# Variant workshop: a nanobody against an UPF0310 protein

## The target and its site

The target is UPF0310 protein SAMN04488554_3672 from Actinomycetota, and the sequence shown may be only one domain of it. The binder is a nanobody, numbered sequentially along its chain. Every structure and every binding outcome below is a computer prediction, not a measurement.

Target sequence: MTYWVNTVCLDHARVGVREGIVQADHGKPDRLRRLARGDGIVLYSPRTSMRSGTPVQEFTALGHVTDEECYQVQLTATFHPWRRHVNWYRVDPAPVAGLRDRLSFVPEGRSWGMPFRRGLLTIPAADFATIARAMNSSPAMGWAARCRPNELEPRRSSGRRRTVRS

Starting binder sequence: EVQLAESGGGLVEPGGSLRLSCAASGRIFSIFEMGWGRQAPGKQRELVATITSDGSTEYVDSVKGRFTISRDNAKNTVYLQMNSLKPEDTAVYYCNALYVTDDGRLKYSWGQGTQVTVSS

Computed backbone of the complex, before any changes:
């Protein structure tokens, strides 16, 4: 199982969640073919819309890919995007600002946004779990499951990498 | 409902070993991460070890080199091999899991715990 981040504006993320799908590269299939059934996917939304709009800077959807192959739809006479089916979970959005120092794929400093400009990329399973945990933010009495483990985890050593012993 | 069932706790002498097990059962679609926390008397619960679905592990410094976490994905079971046990390892040990249910709900849950006592 591979884990992915897809950068998409909030307006498009909402469409994707409503329709149970993901698109990339203005509807082209090549990157979508890299997704395997069962892969985890999280959407990051930098802004509300593509060209204009206001900043969001949140992880806005979380799910897994449910199909084996891309499929194509006709949305207009001239736009025939390729899609994958995704089962989007019931989650809350999570601001990146509270997480970026805990994510190994996000660099420190002013360049922190650089990985997200790739559009669709793989991330470590530990980073996906960190994002997913933060998006599970609203249970009324789940504070111990949500807050204590995150607050009790060791501080990230040098550059946010976690020490792993296999 | 999803259940986390710990086992393997007990009384052991300093320098001894124990192996904890925790099985997750119920309507689980996928488990992203499993792990162990512990709570000593009068202290707050602390995370001890975690393992992701791809087998990546992380440990708190006080147990590195002594404890080993592993998982059997086919059984939705996590293990904690605890070696070179010390009196300060005395605590209730709790299993945890970050998972999604068959109906698409993301959850982070803790088990009921198993007592580990290290004393001479």
């Amino acid at each position: 199982m591979t884990y992915w981040v897809n950068t998409v504006c909030l307006d498009h993320a909402r469409v994707g969640v409503r329709e149970g799908i993901v698109q990339a590269d203005h509807g082209k299939p090549d990157r979508l073919r890299r997704l395997a059934r069962g892969d985890g996917i999280v959407l990051y939304s930098p802004r509300t819309s593509m060209r204009s709009g206001t900043p969001v800077q949140e992880f806005t959807a979380l799910g897994h890919v449910t199909d084996e192959e891309c499929y194509q739809v006709q949305l207009t006479a001239t736009f025939h995007p390729w899609r994958r089916h995704v089962n989007w979970y019931r989650v809350d959005p999570a601001p990146v600002a509270g997480l970026r120092d805990r994510l190994s794929f996000v660099p420190e400093g002013r360049s922190w946004g650089m990985p997200f400009r790739r559009g669709l990329l793989t991330i470590p399973a530990a980073d996906f779990a960190t994002i997913a945990r933060a998006m599970n933010s609203s249970p009324a009495m789940g504070w111990a499951a949500r807050c204590r483990p995150n607050e009790l985890e060791p501080r990230r050593s040098s550059g946010r990498r976690r020490t792993v012993r296999s | 409902e999803v259940q986390l069932a710990e086992s393997g706790g007990g009384l052991v002498e300093p320098g001894g070993s124990l192996r904890l097990s925790c099985a997750a059962s119920g309507r689980i679609f996928s488990i992203f991460e499993m792990g162990w926390g512990r709570q000593a008397p009068g202290k707050q619960r602390e995370l001890v070890a975690t393992i992701t679905s791809d087998g990546s592990t992380e440990y708190v410094d006080s147990v590195k080199g002594r404890f080993t976490i592993s998982r059997d994905n086919a059984k939705n079971t996590v293990y904690l091999q605890m070696n070179s046990l010390k009196p300060e390892d005395t605590a209730v040990y709790y299993c945890n899991a970050l998972y999604v249910t068959d109906d698409g709900r993301l959850k982070y849950s803790w088990g009921q715990g198993t007592q580990v006592t290290v004393s001479s």

The site combines a helical face (Ala125 to Met135), strand residues such as Tyr3, His64 and Asn87, and loop residues including Tyr89, Arg90 and Ser137. It is largely greasy, with arginines at Arg90 and Arg133. In the starting model, binder CDR1 places Phe29 on target His64, Phe32 among target Tyr3, Tyr89 and Phe128, and Glu33 in a salt bridge with target Arg133. CDR2 lies near target Tyr3 and Ala125, and CDR3 covers much of the rest.

A variant replaces the best design so far only if it is predicted to be better.

## CDR2 and CDR3 beside the helix

Does Ser53Gly together with Leu98Phe confer improved recognition of the target?

Result: No; predicted recognition is about the same, and the starting design stays the best so far. In CDR2, Ser53 gives up its hydrogen bond to target Tyr3, since glycine has no side chain to offer. In CDR3, Phe98 still lies on target Arg133, exchanging Ala129 for Ala132. Phenylalanine is greasy like leucine, which may be why this spot accepts it here.

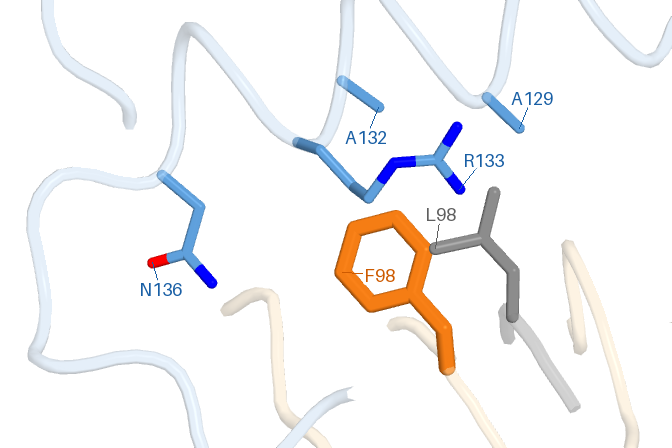
Close-up of Leu98Phe near target Ala129, Ala132, Arg133 and Asn136, with the old side chain gray, the new one orange and the target blue. Each close-up shows one of several predicted models, with close polar atoms joined by dashes; the text counts only contacts that most of the models share.

Would swapping the best design so far for the Asp54Thr, Leu98Glu variant improve our hit against the target?

Result: No, a large setback is predicted, and the best design is unchanged. Before, Asp54 in CDR2 touches target Ala125, and Leu98 rests on target Ala129 and Arg133. Afterwards the model finds no dependable placement, so there are no new contacts to read. A charged glutamate probably sits poorly against the alanine, though Asp54Thr is not separated from it.

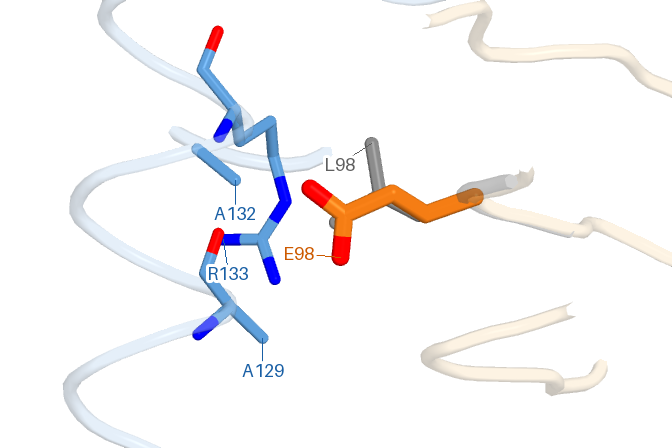
Close-up of Leu98Glu, laid onto the earlier design's pose, near target Ala129, Ala132 and Arg133.

## CDR3 along the Asn87 to Val91 stretch

Predict the outcome of Gly104Asn on complex formation with the target.

Result: Complex formation is predicted to be favoured, and this variant becomes the best design so far. Gly104, in CDR3, makes only marginal contact with target Tyr89 and Arg90. Asn104 hydrogen-bonds to target Asn87 and to the backbone of target Trp88, lies on Tyr89, and pairs backbone to backbone with Arg90. The binder shifts, losing Ser53's bond to target Tyr3, while Leu106 gains backbone hydrogen bonds to target Arg90 and Ser137. The likely reason is that asparagine brings a polar side chain where glycine has none.

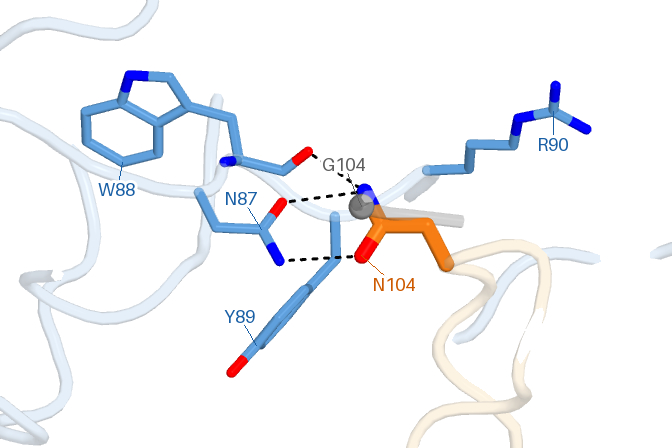
Close-up of Gly104Asn near target Asn87, Trp88, Tyr89 and Arg90.

Does predicted binding survive Ser53Gly plus Leu98Tyr intact?

Result: No, it is predicted to weaken greatly, so the Asn104 design is kept. Ser53 now only grazes target Tyr3, whereas Leu98 lies against target Ala129, Ala132 and Arg133. With both mutations, no reliable pose emerges. Tyrosine's polar hydroxyl may suit this greasy contact less well than a plain hydrocarbon, but the pair was tested together.

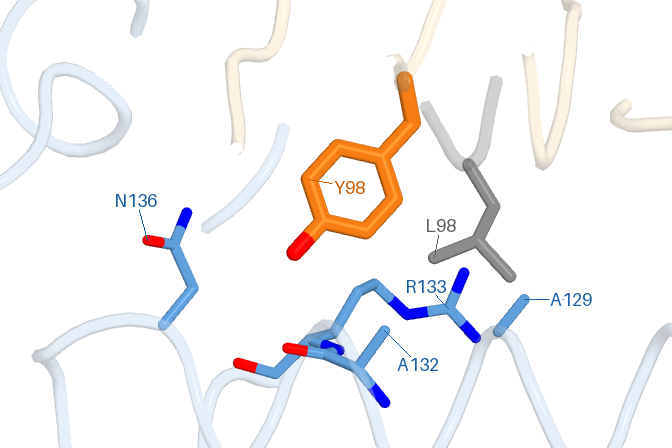
Close-up of Leu98Tyr near target Ala129, Ala132, Arg133 and Asn136.

Does Leu106Gly reduce the binder's predicted affinity for the target?

Result: Yes, it is predicted to reduce it greatly, and the best design stands. Leu106, in CDR3, fits against target Val91, Ala132 and Asn136, with backbone hydrogen bonds to Arg90 and Ser137. Gly106 keeps only the Arg90 bond. Leu98 picks up target Asn136, which does not compensate. As this is a single mutation, the loss can be traced to position 106, probably because the greasy side chain is gone.

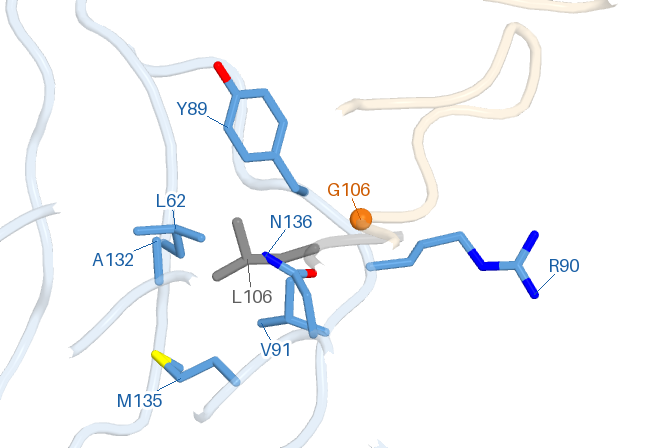
Close-up of Leu106Gly near target Leu62, Tyr89, Arg90, Val91, Ala132, Met135 and Asn136.

## CDR1 and CDR3 around Arg133 and Arg90

Would you be so kind as to tell me whether the Glu33Leu, Asn96Tyr variant is predicted to bind the target more tightly or more loosely than the best design so far?

Result: Much more loosely, unfortunately, by prediction; the best design remains. Glu33 in CDR1 loses its salt bridge with target Arg133, and Leu33 merely brushes target Tyr3. Asn96, at the start of CDR3, had no steady contact; Tyr96 lies on target Ala129 and Arg133. The binder adopts a different pose, perhaps because the bulky tyrosine needs room, but neither mutation is isolated.

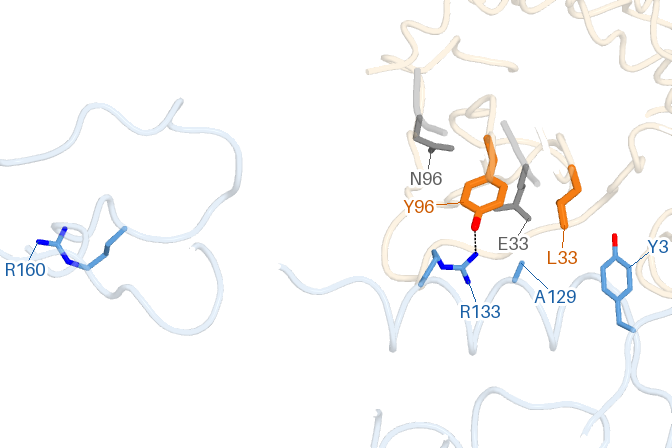
Close-up of Glu33Leu and Asn96Tyr near target Tyr3, Ala129, Arg133 and Arg160.

Does Asn104Lys confer improved recognition of the target?

Result: No, recognition is predicted to worsen, and Asn104 is retained. Lys104 still touches target Asn87 and Tyr89 and keeps its backbone pairing with Arg90, but both side-chain hydrogen bonds, to Asn87 and to the Trp88 backbone, disappear. Ser53 regains its bond to target Tyr3, while Leu106 loses its backbone bond to Arg90. The missing side-chain bonds are a likely reason for the decline.

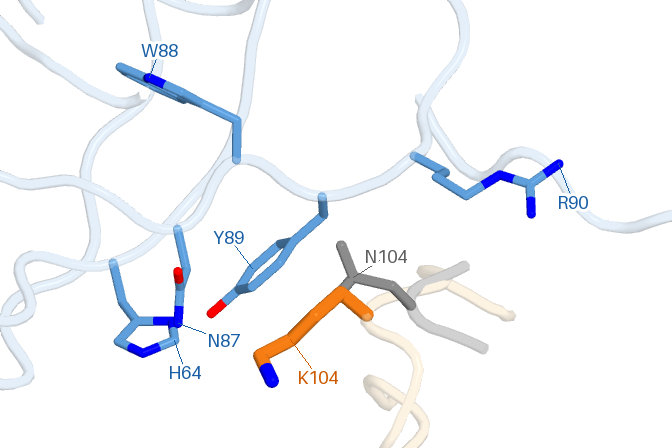
Close-up of Asn104Lys near target His64, Asn87, Trp88, Tyr89 and Arg90.

Would swapping the best design so far for the Asp54Thr, Arg105Trp variant improve our hit against the target?

Result: No, a lateral change is predicted, and the best design is not replaced. Asp54 makes slight contact with target Met1 and Tyr3; Thr54 makes none that lasts. In CDR3, Arg105 lies close to the like-charged target Arg90 and hydrogen-bonds to Ser137. Trp105 covers both residues without that bond. Relief from the like charge may offset the lost hydrogen bond.

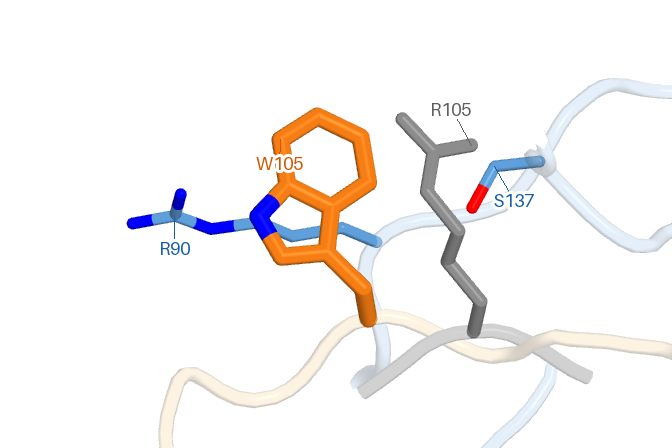
Close-up of Arg105Trp near target Arg90 and Ser137.

Predict the outcome of Phe32Gln with Leu98Tyr on complex formation with the target.

Result: Complex formation is predicted to be strongly disfavoured; the best design carries on. Phe32 in CDR1 lies on target Tyr89 and Phe128, and Leu98 on target Ala129, Ala132 and Arg133. The variant yields no trustworthy pose. Both mutations add polarity to greasy contacts, a plausible cause, though their shares cannot be divided.

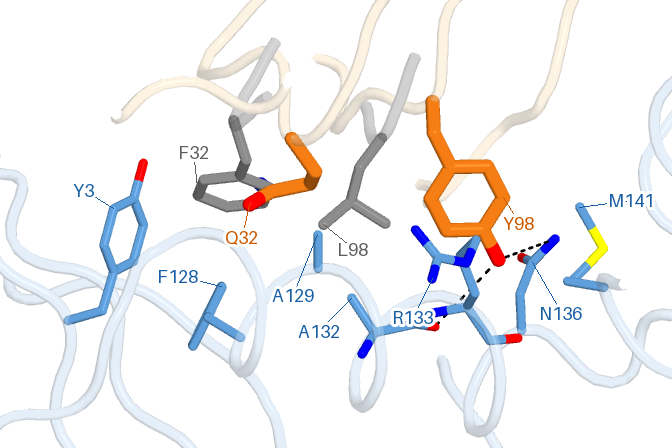
Close-up of Leu98Tyr and Phe32Gln near target Tyr3, Phe128, Ala129, Ala132, Arg133, Asn136 and Met141.

## CDR3 against Tyr89, with its neighbours

Does predicted binding survive Val100Phe intact?

Result: No, it is predicted to weaken greatly, and Val100 stays. This CDR3 valine rests on target Tyr89. With phenylalanine there, the model reaches no firm pose. The change is single, so position 100 is responsible; the larger ring may simply not fit.

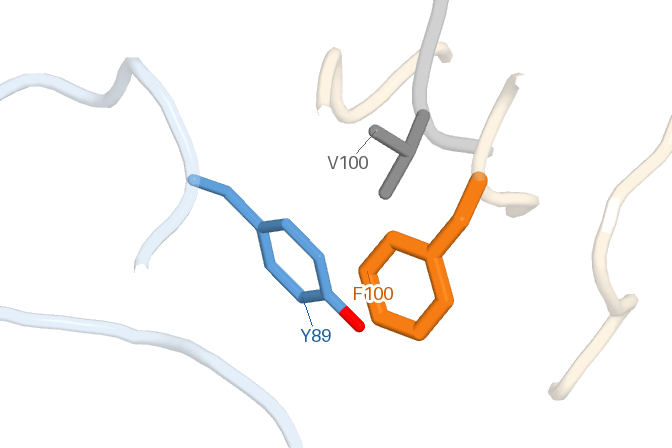
Close-up of Val100Phe near target Tyr89.

Does Asn96Lys combined with Leu106Met reduce the binder's predicted affinity for the target?

Result: Yes, it is predicted to reduce it greatly, leaving the best design in place. Lys96 comes close to target Arg133, where two positive charges should repel. Met106 still covers target Val91, Ala132 and Asn136 and adds Leu62 and Tyr89, but the backbone hydrogen bonds at this position, to Arg90 and Ser137, are lost. The repulsion may contribute; the pair does not show how much.

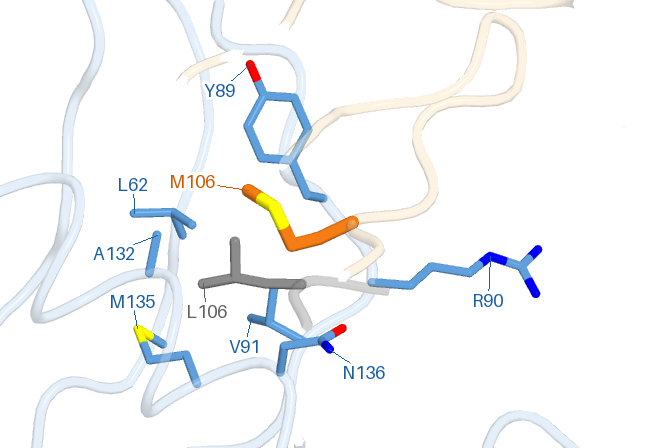
Close-up of Leu106Met near target Leu62, Tyr89, Arg90, Val91, Ala132, Met135 and Asn136.

Would you be so kind as to tell me whether the Phe29Leu, Val100Gly variant is predicted to bind the target more tightly or more loosely than the best design so far?

Result: More loosely, by prediction, so the best design holds its place. In CDR1, Leu29 keeps the contact with target His64. Gly100 hardly reaches target Tyr89, and Asn104 loses both its contact with Tyr89 and its bond to the Trp88 backbone. New hydrogen bonds from Phe32 and Ser53 to target Tyr3 do not make up for this. Glycine's lack of a side chain may matter, but the mutations came together.

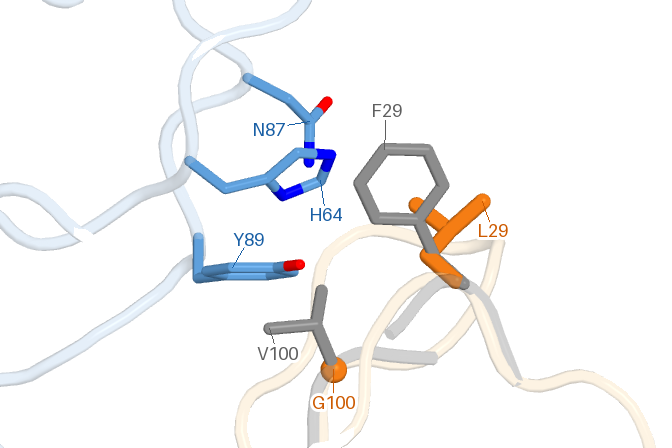
Close-up of Phe29Leu and Val100Gly, with the old binder laid onto the new pose, near target His64, Asn87 and Tyr89.

## CDR1 facing Phe128 and Arg133

Does Phe32Ile with Glu33Ala confer improved recognition of the target?

Result: Yes, recognition is predicted to improve greatly, and this variant becomes the best design so far. Ile32 keeps target Phe128 but leaves Tyr89. Ala33 gives up the salt bridge with target Arg133, yet as the binder shifts, Thr50 hydrogen-bonds to that arginine, Ser53 bonds to target Tyr3 and Asp54 touches it too. Smaller side chains may let the binder settle differently, but the contacts do not fully explain so large a gain or say which mutation matters more.

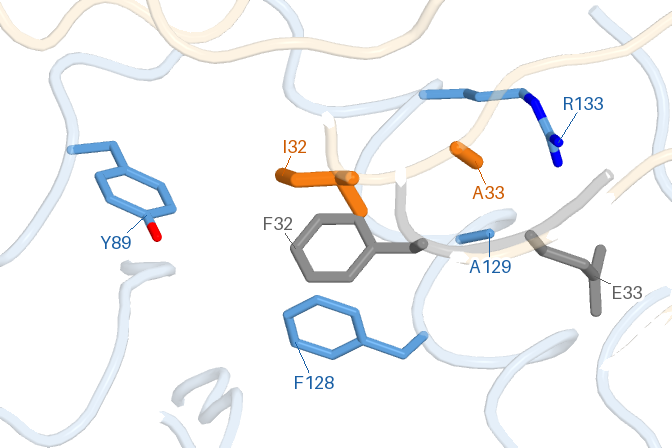
Close-up of Phe32Ile and Glu33Ala near target Tyr89, Phe128, Ala129 and Arg133.

## CDR2 and CDR3, from Tyr3 to Asn136

Would swapping the best design so far for the Asp54Pro, Leu106His variant improve our hit against the target?

Result: No, a large setback is predicted; the best design is unchanged. Asp54 touches target Tyr3, while Leu106 nestles among target Val91, Ala132, Met135 and Asn136 and holds backbone bonds to Arg90 and Ser137. The variant has no dependable pose. Histidine is more polar than leucine and may suit that greasy patch poorly, though Asp54Pro could also contribute.

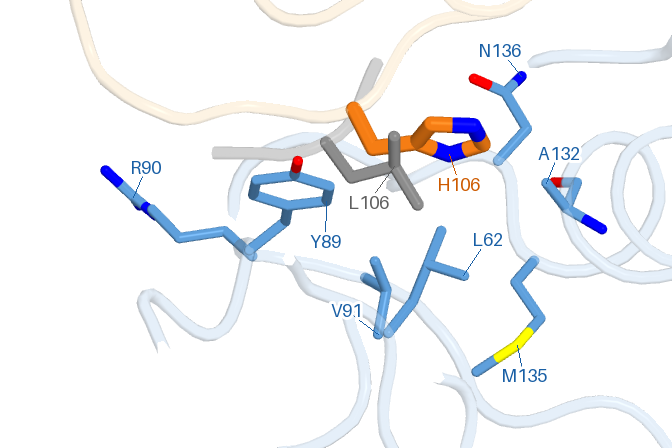
Close-up of Leu106His near target Leu62, Tyr89, Arg90, Val91, Ala132, Met135 and Asn136.

Predict the outcome of Tyr108Met on complex formation with the target.

Result: Complex formation is predicted to be disfavoured, and Tyr108 is kept. Met108, late in CDR3, still touches target Arg133 and Asn136, as tyrosine did. The pose shifts, however: Thr50 loses its bond to Arg133 and Ser53 its bond to target Tyr3, while Leu47 gains contact with Arg133. Those two lost hydrogen bonds may account for the drop.

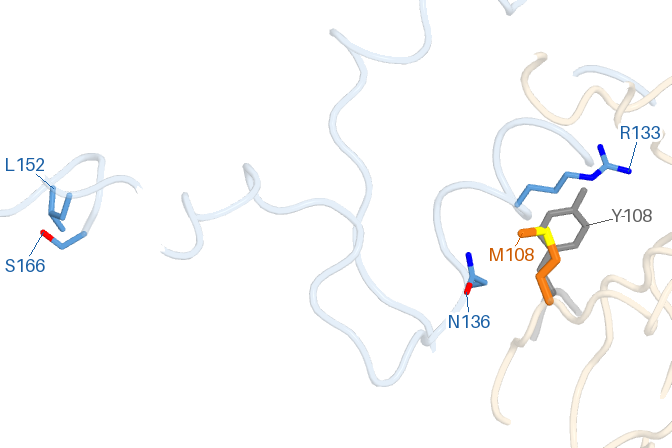
Close-up of Tyr108Met near target Arg133, Asn136, Leu152 and Ser166.

## CDR1 and CDR2 over Tyr89 and Met1

Does predicted binding survive Ser30Ile plus Ser53Ala intact?

Result: Yes, and it is predicted to improve; this variant becomes the best design so far. Ser30 in CDR1 had no steady contact, whereas Ile30 lies on target Tyr89. Ala53 exchanges the hydrogen bond to target Tyr3 for contact with Met1. Added greasy contact is the likely benefit, shared between two mutations that are not separated.

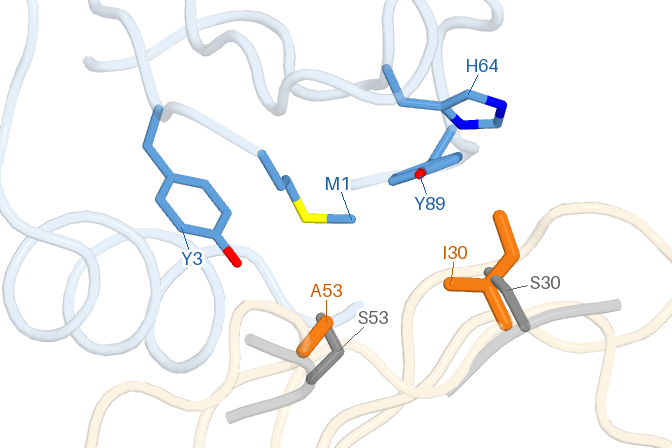
Close-up of Ser53Ala and Ser30Ile near target Met1, Tyr3, His64 and Tyr89.

Does Ile30Ser with Asn104Gly reduce the binder's predicted affinity for the target?

Result: Yes, it is predicted to reduce it greatly, so the best design stays. Ser30 loses target Tyr89, and Gly104 only skims Asn87 and Tyr89, without asparagine's hydrogen bonds. Thr50's bond to target Arg133 and Asp54's backbone bond to Tyr3 also vanish. New contacts from Ile32 to Ala129 and Leu106 to Tyr89 do not compensate. Losing side-chain contacts at both positions is a plausible cause, with the shares unknown.

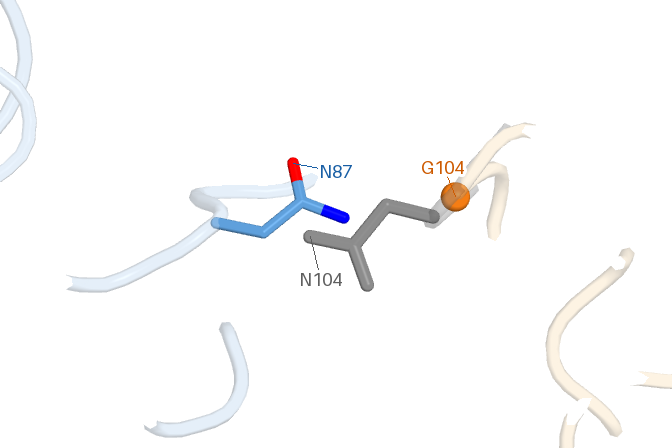
Close-up of Asn104Gly, with the old binder laid onto the new pose, near target Asn87.

## The whole interface

The best design overall is the Ser30Ile, Ser53Ala variant, which also carries Gly104Asn, Phe32Ile and Glu33Ala. It is predicted to bind far better than the starting design.

Final binder sequence: EVQLAESGGGLVEPGGSLRLSCAASGRIFIIIAMGWGRQAPGKQRELVATITADGSTEYVDSVKGRFTISRDNAKNTVYLQMNSLKPEDTAVYYCNALYVTDDNRLKYSWGQGTQVTVSS

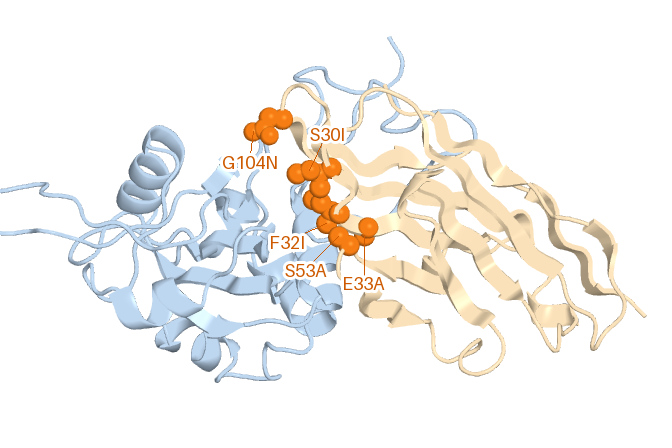
The whole final complex, with the target pale blue, the binder pale orange and the side chains that differ from the start as orange spheres.

## What this target wants from a binder

The clearest lessons come from single mutations in CDR3. At position 104 the predictions favor asparagine, which hydrogen-bonds to target Asn87 and the Trp88 backbone; glycine and lysine both do less. Position 106 wants leucine against target Val91, Ala132, Met135 and Asn136: glycine fails alone, and methionine and histidine fail in pairs. Position 100 wants a mid-sized valine on target Tyr89, since phenylalanine fails alone and glycine does worse in a pair. Tyrosine is favored over methionine at 108.

Other lessons are less certain because mutations came together. Position 98 appears to want a greasy side chain: leucine works, phenylalanine was tolerated in the starting design, and the pairs with glutamate or tyrosine fare badly. In CDR1, isoleucine at 30 and 32 and alanine at 33 belong to the favored combinations, so a salt bridge from position 33 to target Arg133 seems dispensable when Thr50 can reach that arginine. In CDR2, alanine at 53 is acceptable alongside Ile30.

The predictions advise against polar or charged side chains facing the helix's alanines, added positive charge near target Arg133, and glycine where a side chain fills the contact.